# Nanobody mutations against PTS sugar transporter subunit IIA

The target is PTS sugar transporter subunit IIA from *Atopococcus tabaci*.

Target sequence: MEQKRGSYSMKQEGHESFSIKAAVGGVMIPIEDVRDEVFSQKMVGDGFAIEPESNDIVAPVSGTLIRIAETGHAFYIQLNQHLKVMVHVGINTLMLKGEGFHTEWEAGMPVEAGETLVTVDRDMLEEKGYNPVISVVVIDNAPGTYQYVFHENGPVKAGESVALELYGTKES

Starting nanobody, numbered sequentially along the chain: QVQLQESGGGLVQPGGSLRLSCAASGDLSDFLAEGWYRQSPGKQRELVATIYEFFGTAHVYSVKGRFTISRENAKNAWYLQMNSLKPEDTGVYYCHAIGFDLQLSWGQGTQVTVSS

Folding the sequences together gives this model.
């Protein structure tokens, strides 16, 4: 399985893998550094965060958009029967009651990596005292089935930079 | 403002069982996740078990087959069944819930003591 010139990709057919990309342009940081215990203590799952340098938040992975928070600050993308990815804008931003969030998406729609989920007025958030950090969390109902490989923190481009790869492990 | 209240803690001998209950003031369908943490004396709080509403699936992290988490939607409640209890299970058990808006709620805690 390995790479010599001309060697075939030694993919294990039947084991899904996913590349989860940066949801926004900016600086990727560990999820543990988010100043909110739900994220930093991984209470809903492991993931990464981005200190944003732009306003367009994109889907980090393709899938089905199965839920959107009523106020537009959180998006849930289903990858398969075991994995969902949550994209969350800011900290405590539900308190904005939708102010500053603009989305055309509805639950049930298919989405492809790189498509804009929501456009966020970061200046307004910061002026009102909200942290605009973007958190991307894998909600995994089969722990131990996937290997998580995080890419290096630092500068990332929305929808282009790979942040986290999930590899299905062998049964048993 | 979801309020959570634990019950069912107490003193039990090693090998015994307890069932903890958490009652919520809100509808369970509004939660992303609900579950239990515990804090043993001198240790950091640790996750014991979680139910994810999306999946209807329970995960038990710390105690390998001895504990089971379940829920009862009609009563807005979830439960931790603790079997084969050991002294190291002693601690304060907190229920928690996380809404789809990521609002975190905690109960006040219930003491579990396993000793002869």
């Amino acid at each position: 399985m390995e790479q010599k010139r001309g060697s075939y990709s030694m993919k294990q057919e039947g084991h899904e893998s996913f590349s989860i990309k940066a949801a926004v342009g900016g600086v990727m940081i560990p999820i543990e550094d988010v100043r909110d215990e739900v994220f930093s203590q991984k209470m809903v799952g492991d993931g990464f965060a981005i200190e944003p340098e732009s306003n367009d938040i994109v889907a980090p992975v393709s899938g089905t958009l199965i839920r959107i928070a009523e106020t537009g600050h959180a998006f849930y993308i289903q990858l398969n029967q075991h994995l969902k990815v949550m994209v969350h804008v800011g900290i405590n931003t539900l308190m904005l009651k939708g102010e500053g969030f603009h989305t055309e998406w509805e639950a049930g729609m298919p989405v492809e990596a790189g498509e804009t989920l929501v456009t966020v007025d970061r200046d307004m958030l910061e002026e009102k005292g909200y942290n605009p950090v973007i958190s991307v969390v894998v909600i995994d109902n089969a722990p131990g089935t996937y290997q998580y490989v995080f890419h290096e923190n630092g500068p990332v481009k929305a929808g282009e930079s790979v942040a986290l790869e999930l590899y299905g492990t062998k049964e048993s | 403002q979801v309020q959570l209240q634990e019950s069912g803690g107490g003193l039990v001998q090693p090998g015994g069982s307890l069932r903890l209950s958490c009652a919520a003031s809100g509808d369970l369908s509004d939660f992303l996740a609900e579950g239990w943490y515990r804090q043993s004396p001198g240790k950091q709080r640790e996750l014991v078990a979680t139910i994810y509403e999306f999946f209807g699936t329970a995960h038990v992290y710390s105690v390998k087959g001895r504990f089971t988490i379940s829920r009862e939607n009609a009563k807005n409640a979830w439960y931790l069944q603790m079997n084969s209890l050991k002294p190291e299970d002693t601690g304060v058990y907190y229920c928690h819930a996380i809404g789809f808006d990521l609002q975190l709620s905690w109960g006040q805690g219930t003491q579990v003591t396993v000793s002869s």

All structures and outcomes here are computed predictions, and none has been confirmed by experiment.

## CDR2 and the neighbouring loops

The first round introduces F55T and H59Q into the binder's CDR2. F55 rests against target K84 and N141, while H59 hydrogen-bonds to the target's N141 backbone and touches its P143. The variant is predicted to be affinity-preserving. T55 keeps only target N141 and Q59 only target P143, suggesting that the lost contacts are dispensable. The starting design remains the parent sequence, the best so far and the basis for further mutation.

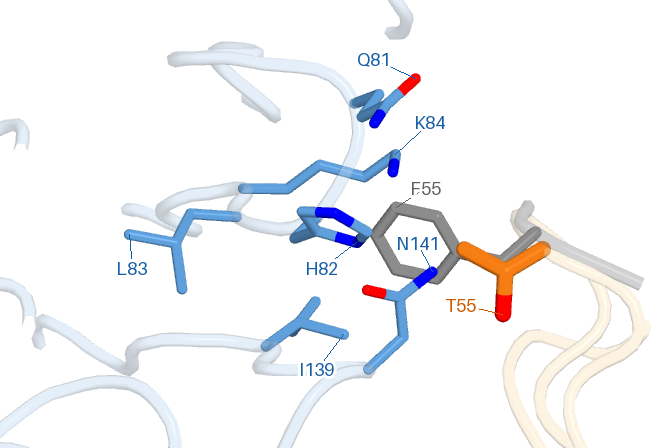
F55T near target K84 and N141, with the old side chain gray, the new one orange and target residues blue. The close-ups each come from a single predicted structure, whose polar contacts are dashed; the text follows the consensus of the predictions, so the two can differ.

The next round pairs L32Y in CDR1 with F55A. Binder L32 lies against target V44, Y76 and I139, and F55 against target K84 and N141. For this variant, predicted affinity declines. Y32 keeps its neighbours and hydrogen-bonds to the target's V44 backbone, A55 retains target N141, and binder Y52 loses target I139. The larger ring may disturb this hydrophobic patch, although neither mutation is tested alone.

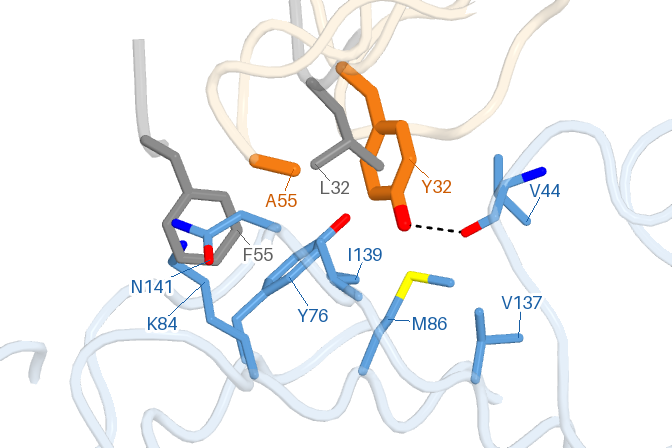
L32Y and F55A with target V44, Y76, I139 and N141.

F55Y is then combined with I98F in CDR3. F55 borders target K84 and N141, and I98 nestles among target V38, M43 and V44. Under these mutations, modelled affinity moves sharply downward. Y55 adds a hydrogen bond to target K84 and F98 keeps the same partners, but binder L32 loses target Y76 and binder W106 loses target M43. Added bulk plausibly displaces the surrounding packing.

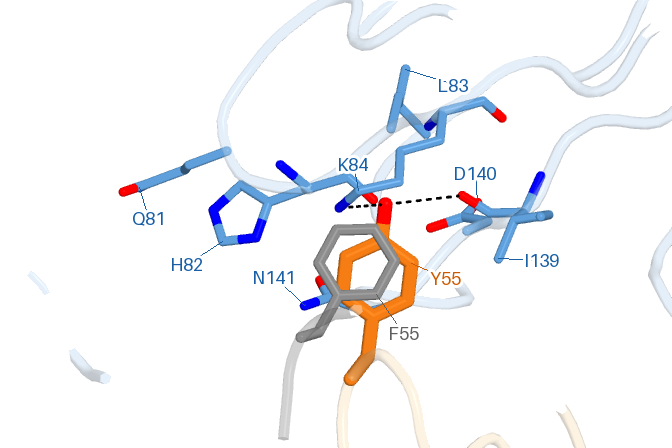
F55Y beside target K84, D140 and N141.

Y52N and L104G alter a CDR2 tyrosine touching target I139 and a CDR3 leucine covering target E37, V38 and M43. With both installed, the nanobody is expected to be an inferior binder. N52 only grazes target I139, and G104 makes no lasting contact. Lost nonpolar packing at either site could account for the decline.

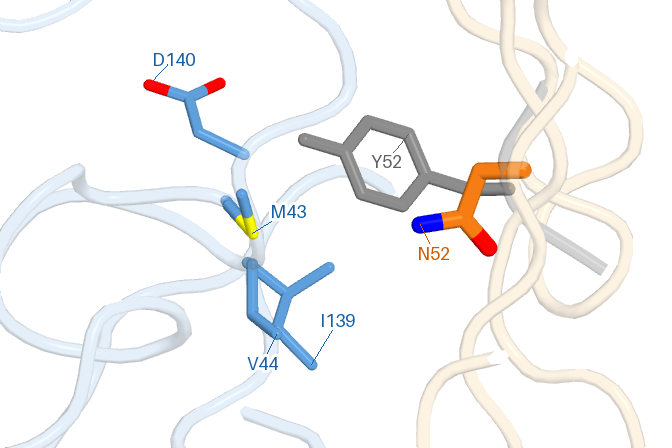
Y52N near target M43, V44 and I139.

T57I and H59L both lie in CDR2, where T57 brushes target N141 and H59 engages target N141 and P143. The prediction classes this variant as affinity-preserving, and the parent sequence stands. Neither new side chain holds a contact, which again suggests that this edge contributes little.

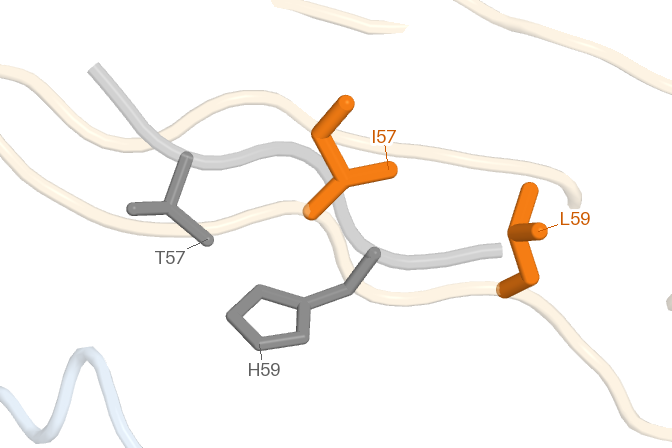
H59L and T57I, with the old binder laid onto the new pose and no target residue near enough to draw.

## CDR3 and binder position 54

F54L and Q103G change a CDR2 ring lying against target I66, R67 and K84, and a CDR3 glutamine skimming target L94. For this variant, computed affinity holds steady, and neither mutation is kept. L54 retains target I66 and K84, while G103 still skims target L94. Leucine apparently supplies enough hydrophobic surface at position 54.

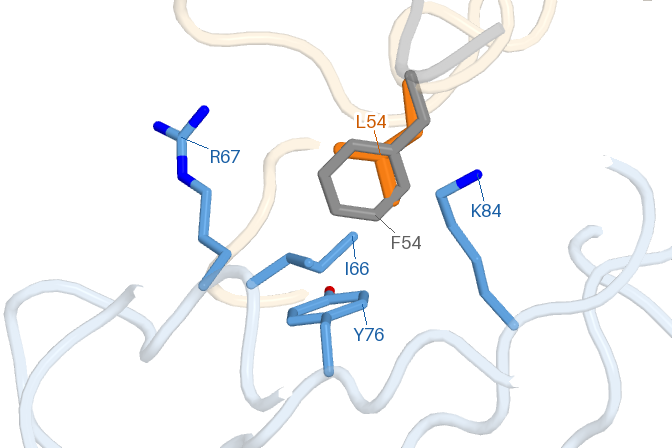
F54L with target I66, R67, Y76 and K84.

I98E and F100D both fall in CDR3. I98 contacts target V38, M43 and V44; F100 leans on target R67 and Y76, and its backbone hydrogen-bonds to the latter. Under this pair, predicted affinity drops steeply. The variant cannot be placed reliably, so its contacts are unknown. Burying carboxylates against largely nonpolar surface is probably costly, though the two effects cannot be separated.

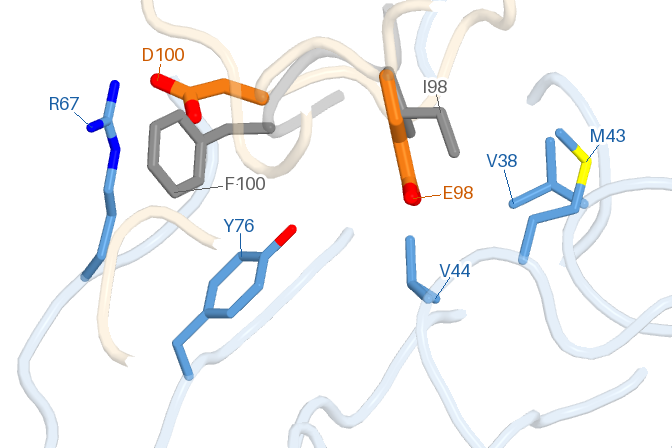
I98E and F100D laid onto the earlier design's pose, beside target V38, M43, V44, R67 and Y76.

The following round combines F54Y with L102F. F54 meets target I66, R67 and K84, and L102 in CDR3 meets target F39, M86 and H88. With these installed, the nanobody is expected to prove an equivalent binder, leaving the parent sequence unchanged. F102 additionally reaches target V38 and V44, but Y54 keeps only target I66 and binder L32 loses target I139. Gains and losses may cancel.

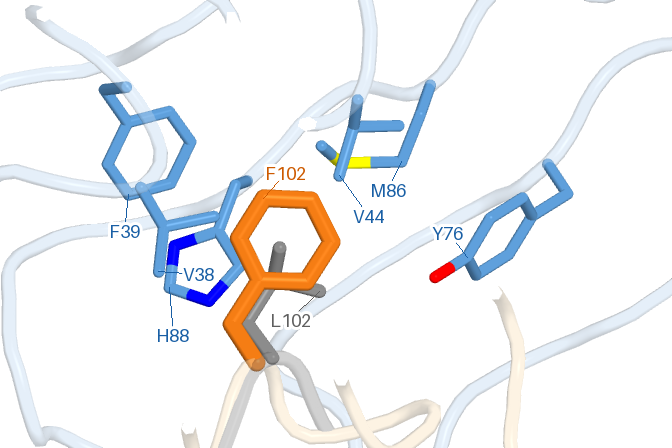
L102F among target V38, F39, V44, M86 and H88.

F54L and L102A revisit the same residues, which face the target's I66 and F39 patches respectively. This variant is predicted to be affinity-enhancing and becomes the parent sequence. L54 touches target I66, Y76 and K84, A102 keeps only target F39, and binder H59 gains a hydrogen bond to target N141. The contacts do not readily explain the gain; the smaller pair may let the loops settle differently.

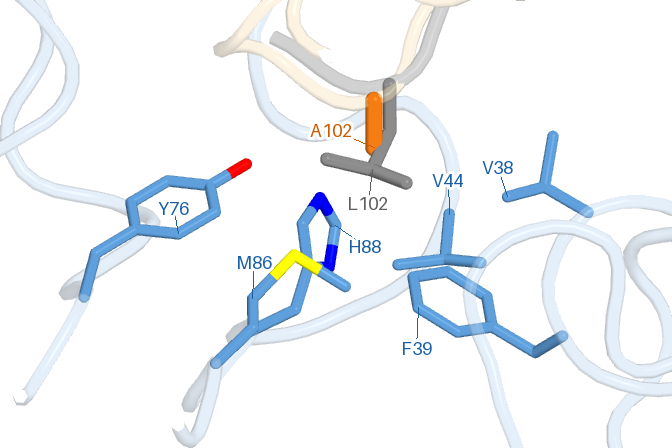
L102A near target F39, M86 and H88.

## Binder position 52 and the surrounding loops

Y52F, L54F and G99T are introduced together. Y52 touches target I139, L54 lies on target I66, Y76 and K84, and G99 in CDR3 grazes target Y76. For this variant, predicted affinity improves, and all three mutations carry forward. F52 adds target V44 and F54 adds target I139, while binder I98 picks up target V38 and binder Q103 hydrogen-bonds to target N92. T99 has no stable contact. Broader aromatic packing or a reshaped CDR3 could be responsible.

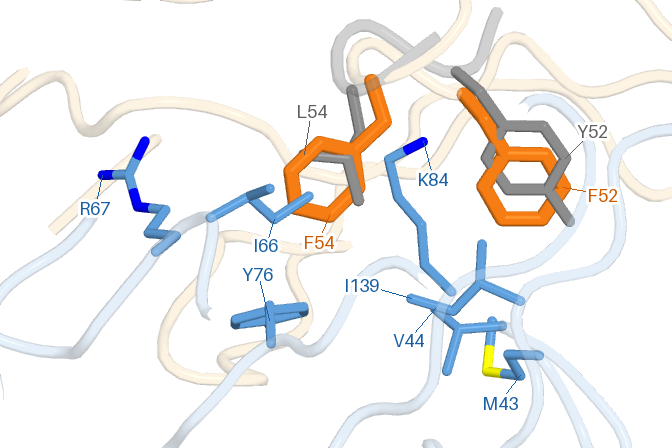
L54F and Y52F with target V44, I66, Y76, K84 and I139.

F52Y is next paired with Q103P. F52 sits against target V44 and I139, while Q103 bonds to target N92 and touches target L94. Under these mutations, modelled affinity moves far downward, and no dependable binding arrangement emerges. Because earlier parent sequences carry Y52, suspicion falls on proline, which cannot form the glutamine's hydrogen bond and may distort CDR3.

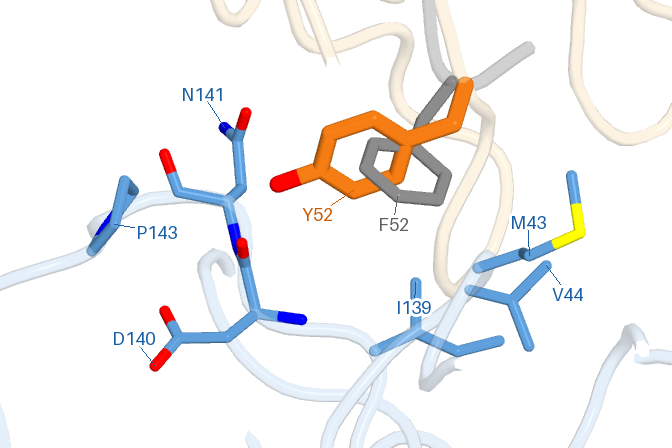
F52Y laid onto the earlier design's pose, near target V44 and I139.

Another round joins F52Y to A33L in CDR1. A33 scarcely reaches target V44, whereas F52 contacts target V44 and I139. With both installed, the nanobody is expected to be a superior binder, and it becomes the parent sequence. L33 lightly brushes target M43 and V44, Y52 keeps only target I139, and binder H96 loses target M43. These contacts leave the gain unexplained, but the result strengthens the case against proline in the preceding round.

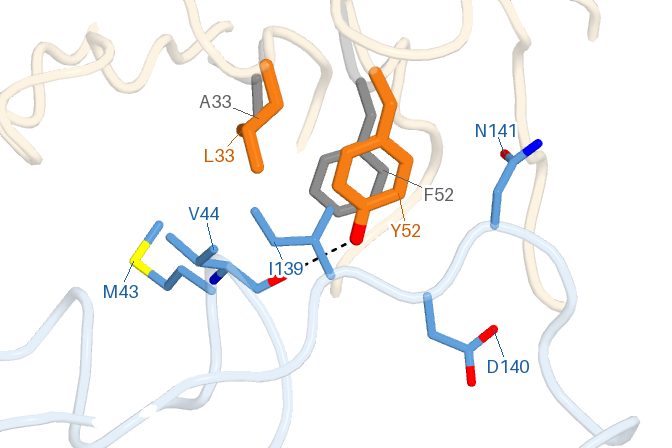
F52Y and A33L beside target M43, V44 and I139.

## The CDR3 tip and CDR1

F100L and A102S replace the ring lying on target R67 and Y76 and the methyl group touching target F39. The variant is predicted to be strongly affinity-lowering. L100 retains target Y76, including the backbone bond, but loses target R67. S102 trades target F39 for a hydrogen bond to target H88, and binder L32 and F54 also lose packing. The new polar contacts, including a salt bridge from binder D30 to target R67, seem unable to compensate.

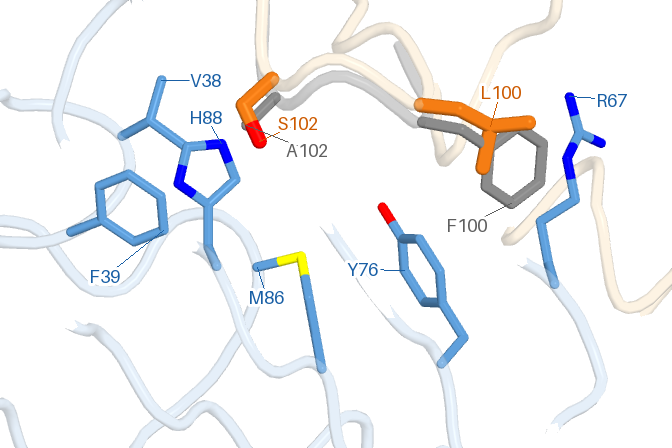
F100L and A102S with target F39, R67, Y76 and H88.

S29D, D101L and A102L follow. S29 in CDR1 grazes target R67, D101 rests on target H73 and L94, and A102 touches target F39. For this variant, computed affinity holds steady, and the parent sequence is retained. L101 adds target A69 and a backbone bond to target H73, and L102 regains target M86 and H88. D29 makes no lasting contact, and binder F54 loses target I66, Y76 and K84, perhaps offsetting the gains.

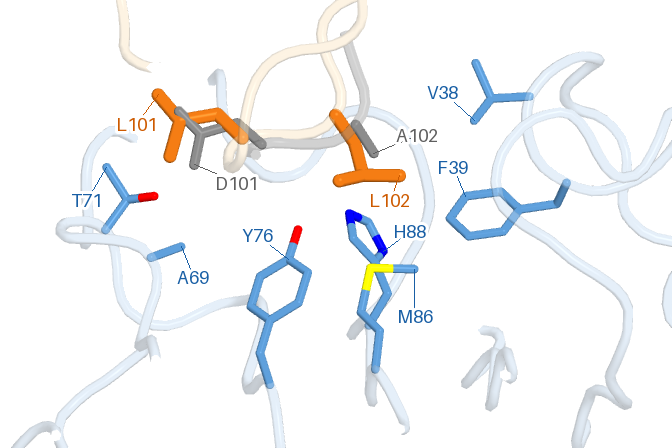
D101L and A102L near target F39, A69, M86 and H88.

S29D is also tried with L32Y and Q103R. S29 skims target R67, L32 contacts target V44, Y76 and I139, and Q103 engages target N92 and L94. Under this combination, predicted affinity falls sharply. D29 again lacks a stable partner, Y32 bonds to the target's V44 backbone but loses its Y76, and R103 loses the bond to target N92. Since S29D also appears in a neutral variant, the other mutations are the likelier causes.

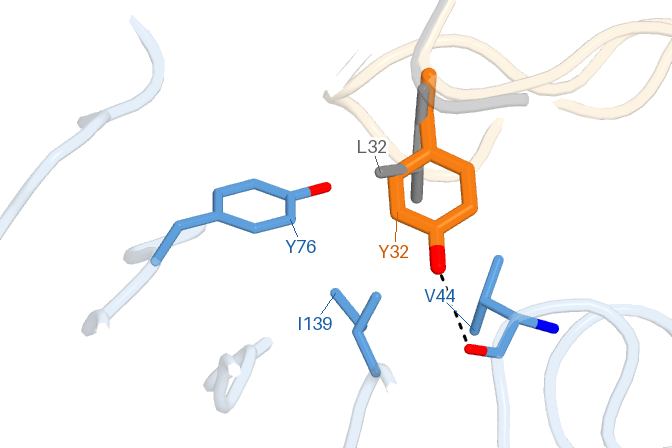
L32Y against target V44, Y76 and I139.

## The interface as a whole

The best design is the parent sequence formed in the A33L and F52Y round. It differs from the start by A33L, G99T and L102A, has a confidently modelled interface, and is predicted to bind far better.

Final sequence: QVQLQESGGGLVQPGGSLRLSCAASGDLSDFLLEGWYRQSPGKQRELVATIYEFFGTAHVYSVKGRFTISRENAKNAWYLQMNSLKPEDTGVYYCHAITFDAQLSWGQGTQVTVSS

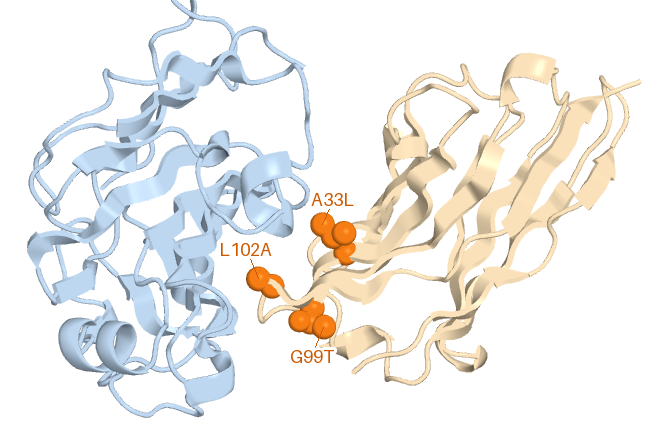
The final complex, with the target pale blue, the binder pale orange and side chains that differ from the start as orange spheres.

The predictions favor hydrophobic coverage of target V38, M43, V44, Y76 and I139, although every positional preference is inferred from combined mutations. On the binder, this means aliphatic residues at 32, 98 and 104, phenylalanine at 100, an aromatic ring at 52 and a sizeable hydrophobic residue at 54. Leucine at 33, threonine at 99 and alanine at 102 accompany the gains, though 102 also accepts larger nonpolar groups. Glutamine at 103 usefully reaches target N92, while binder positions 55, 57 and 59 appear more permissive.

The predictions disfavor aromatic bulk at 32 or 98, acidic residues at 98 and 100, trimming 52 and 104 together, leucine at 100 with serine at 102, and proline or arginine at 103. They also favor preserving nonpolar packing over exchanging it for new hydrogen bonds.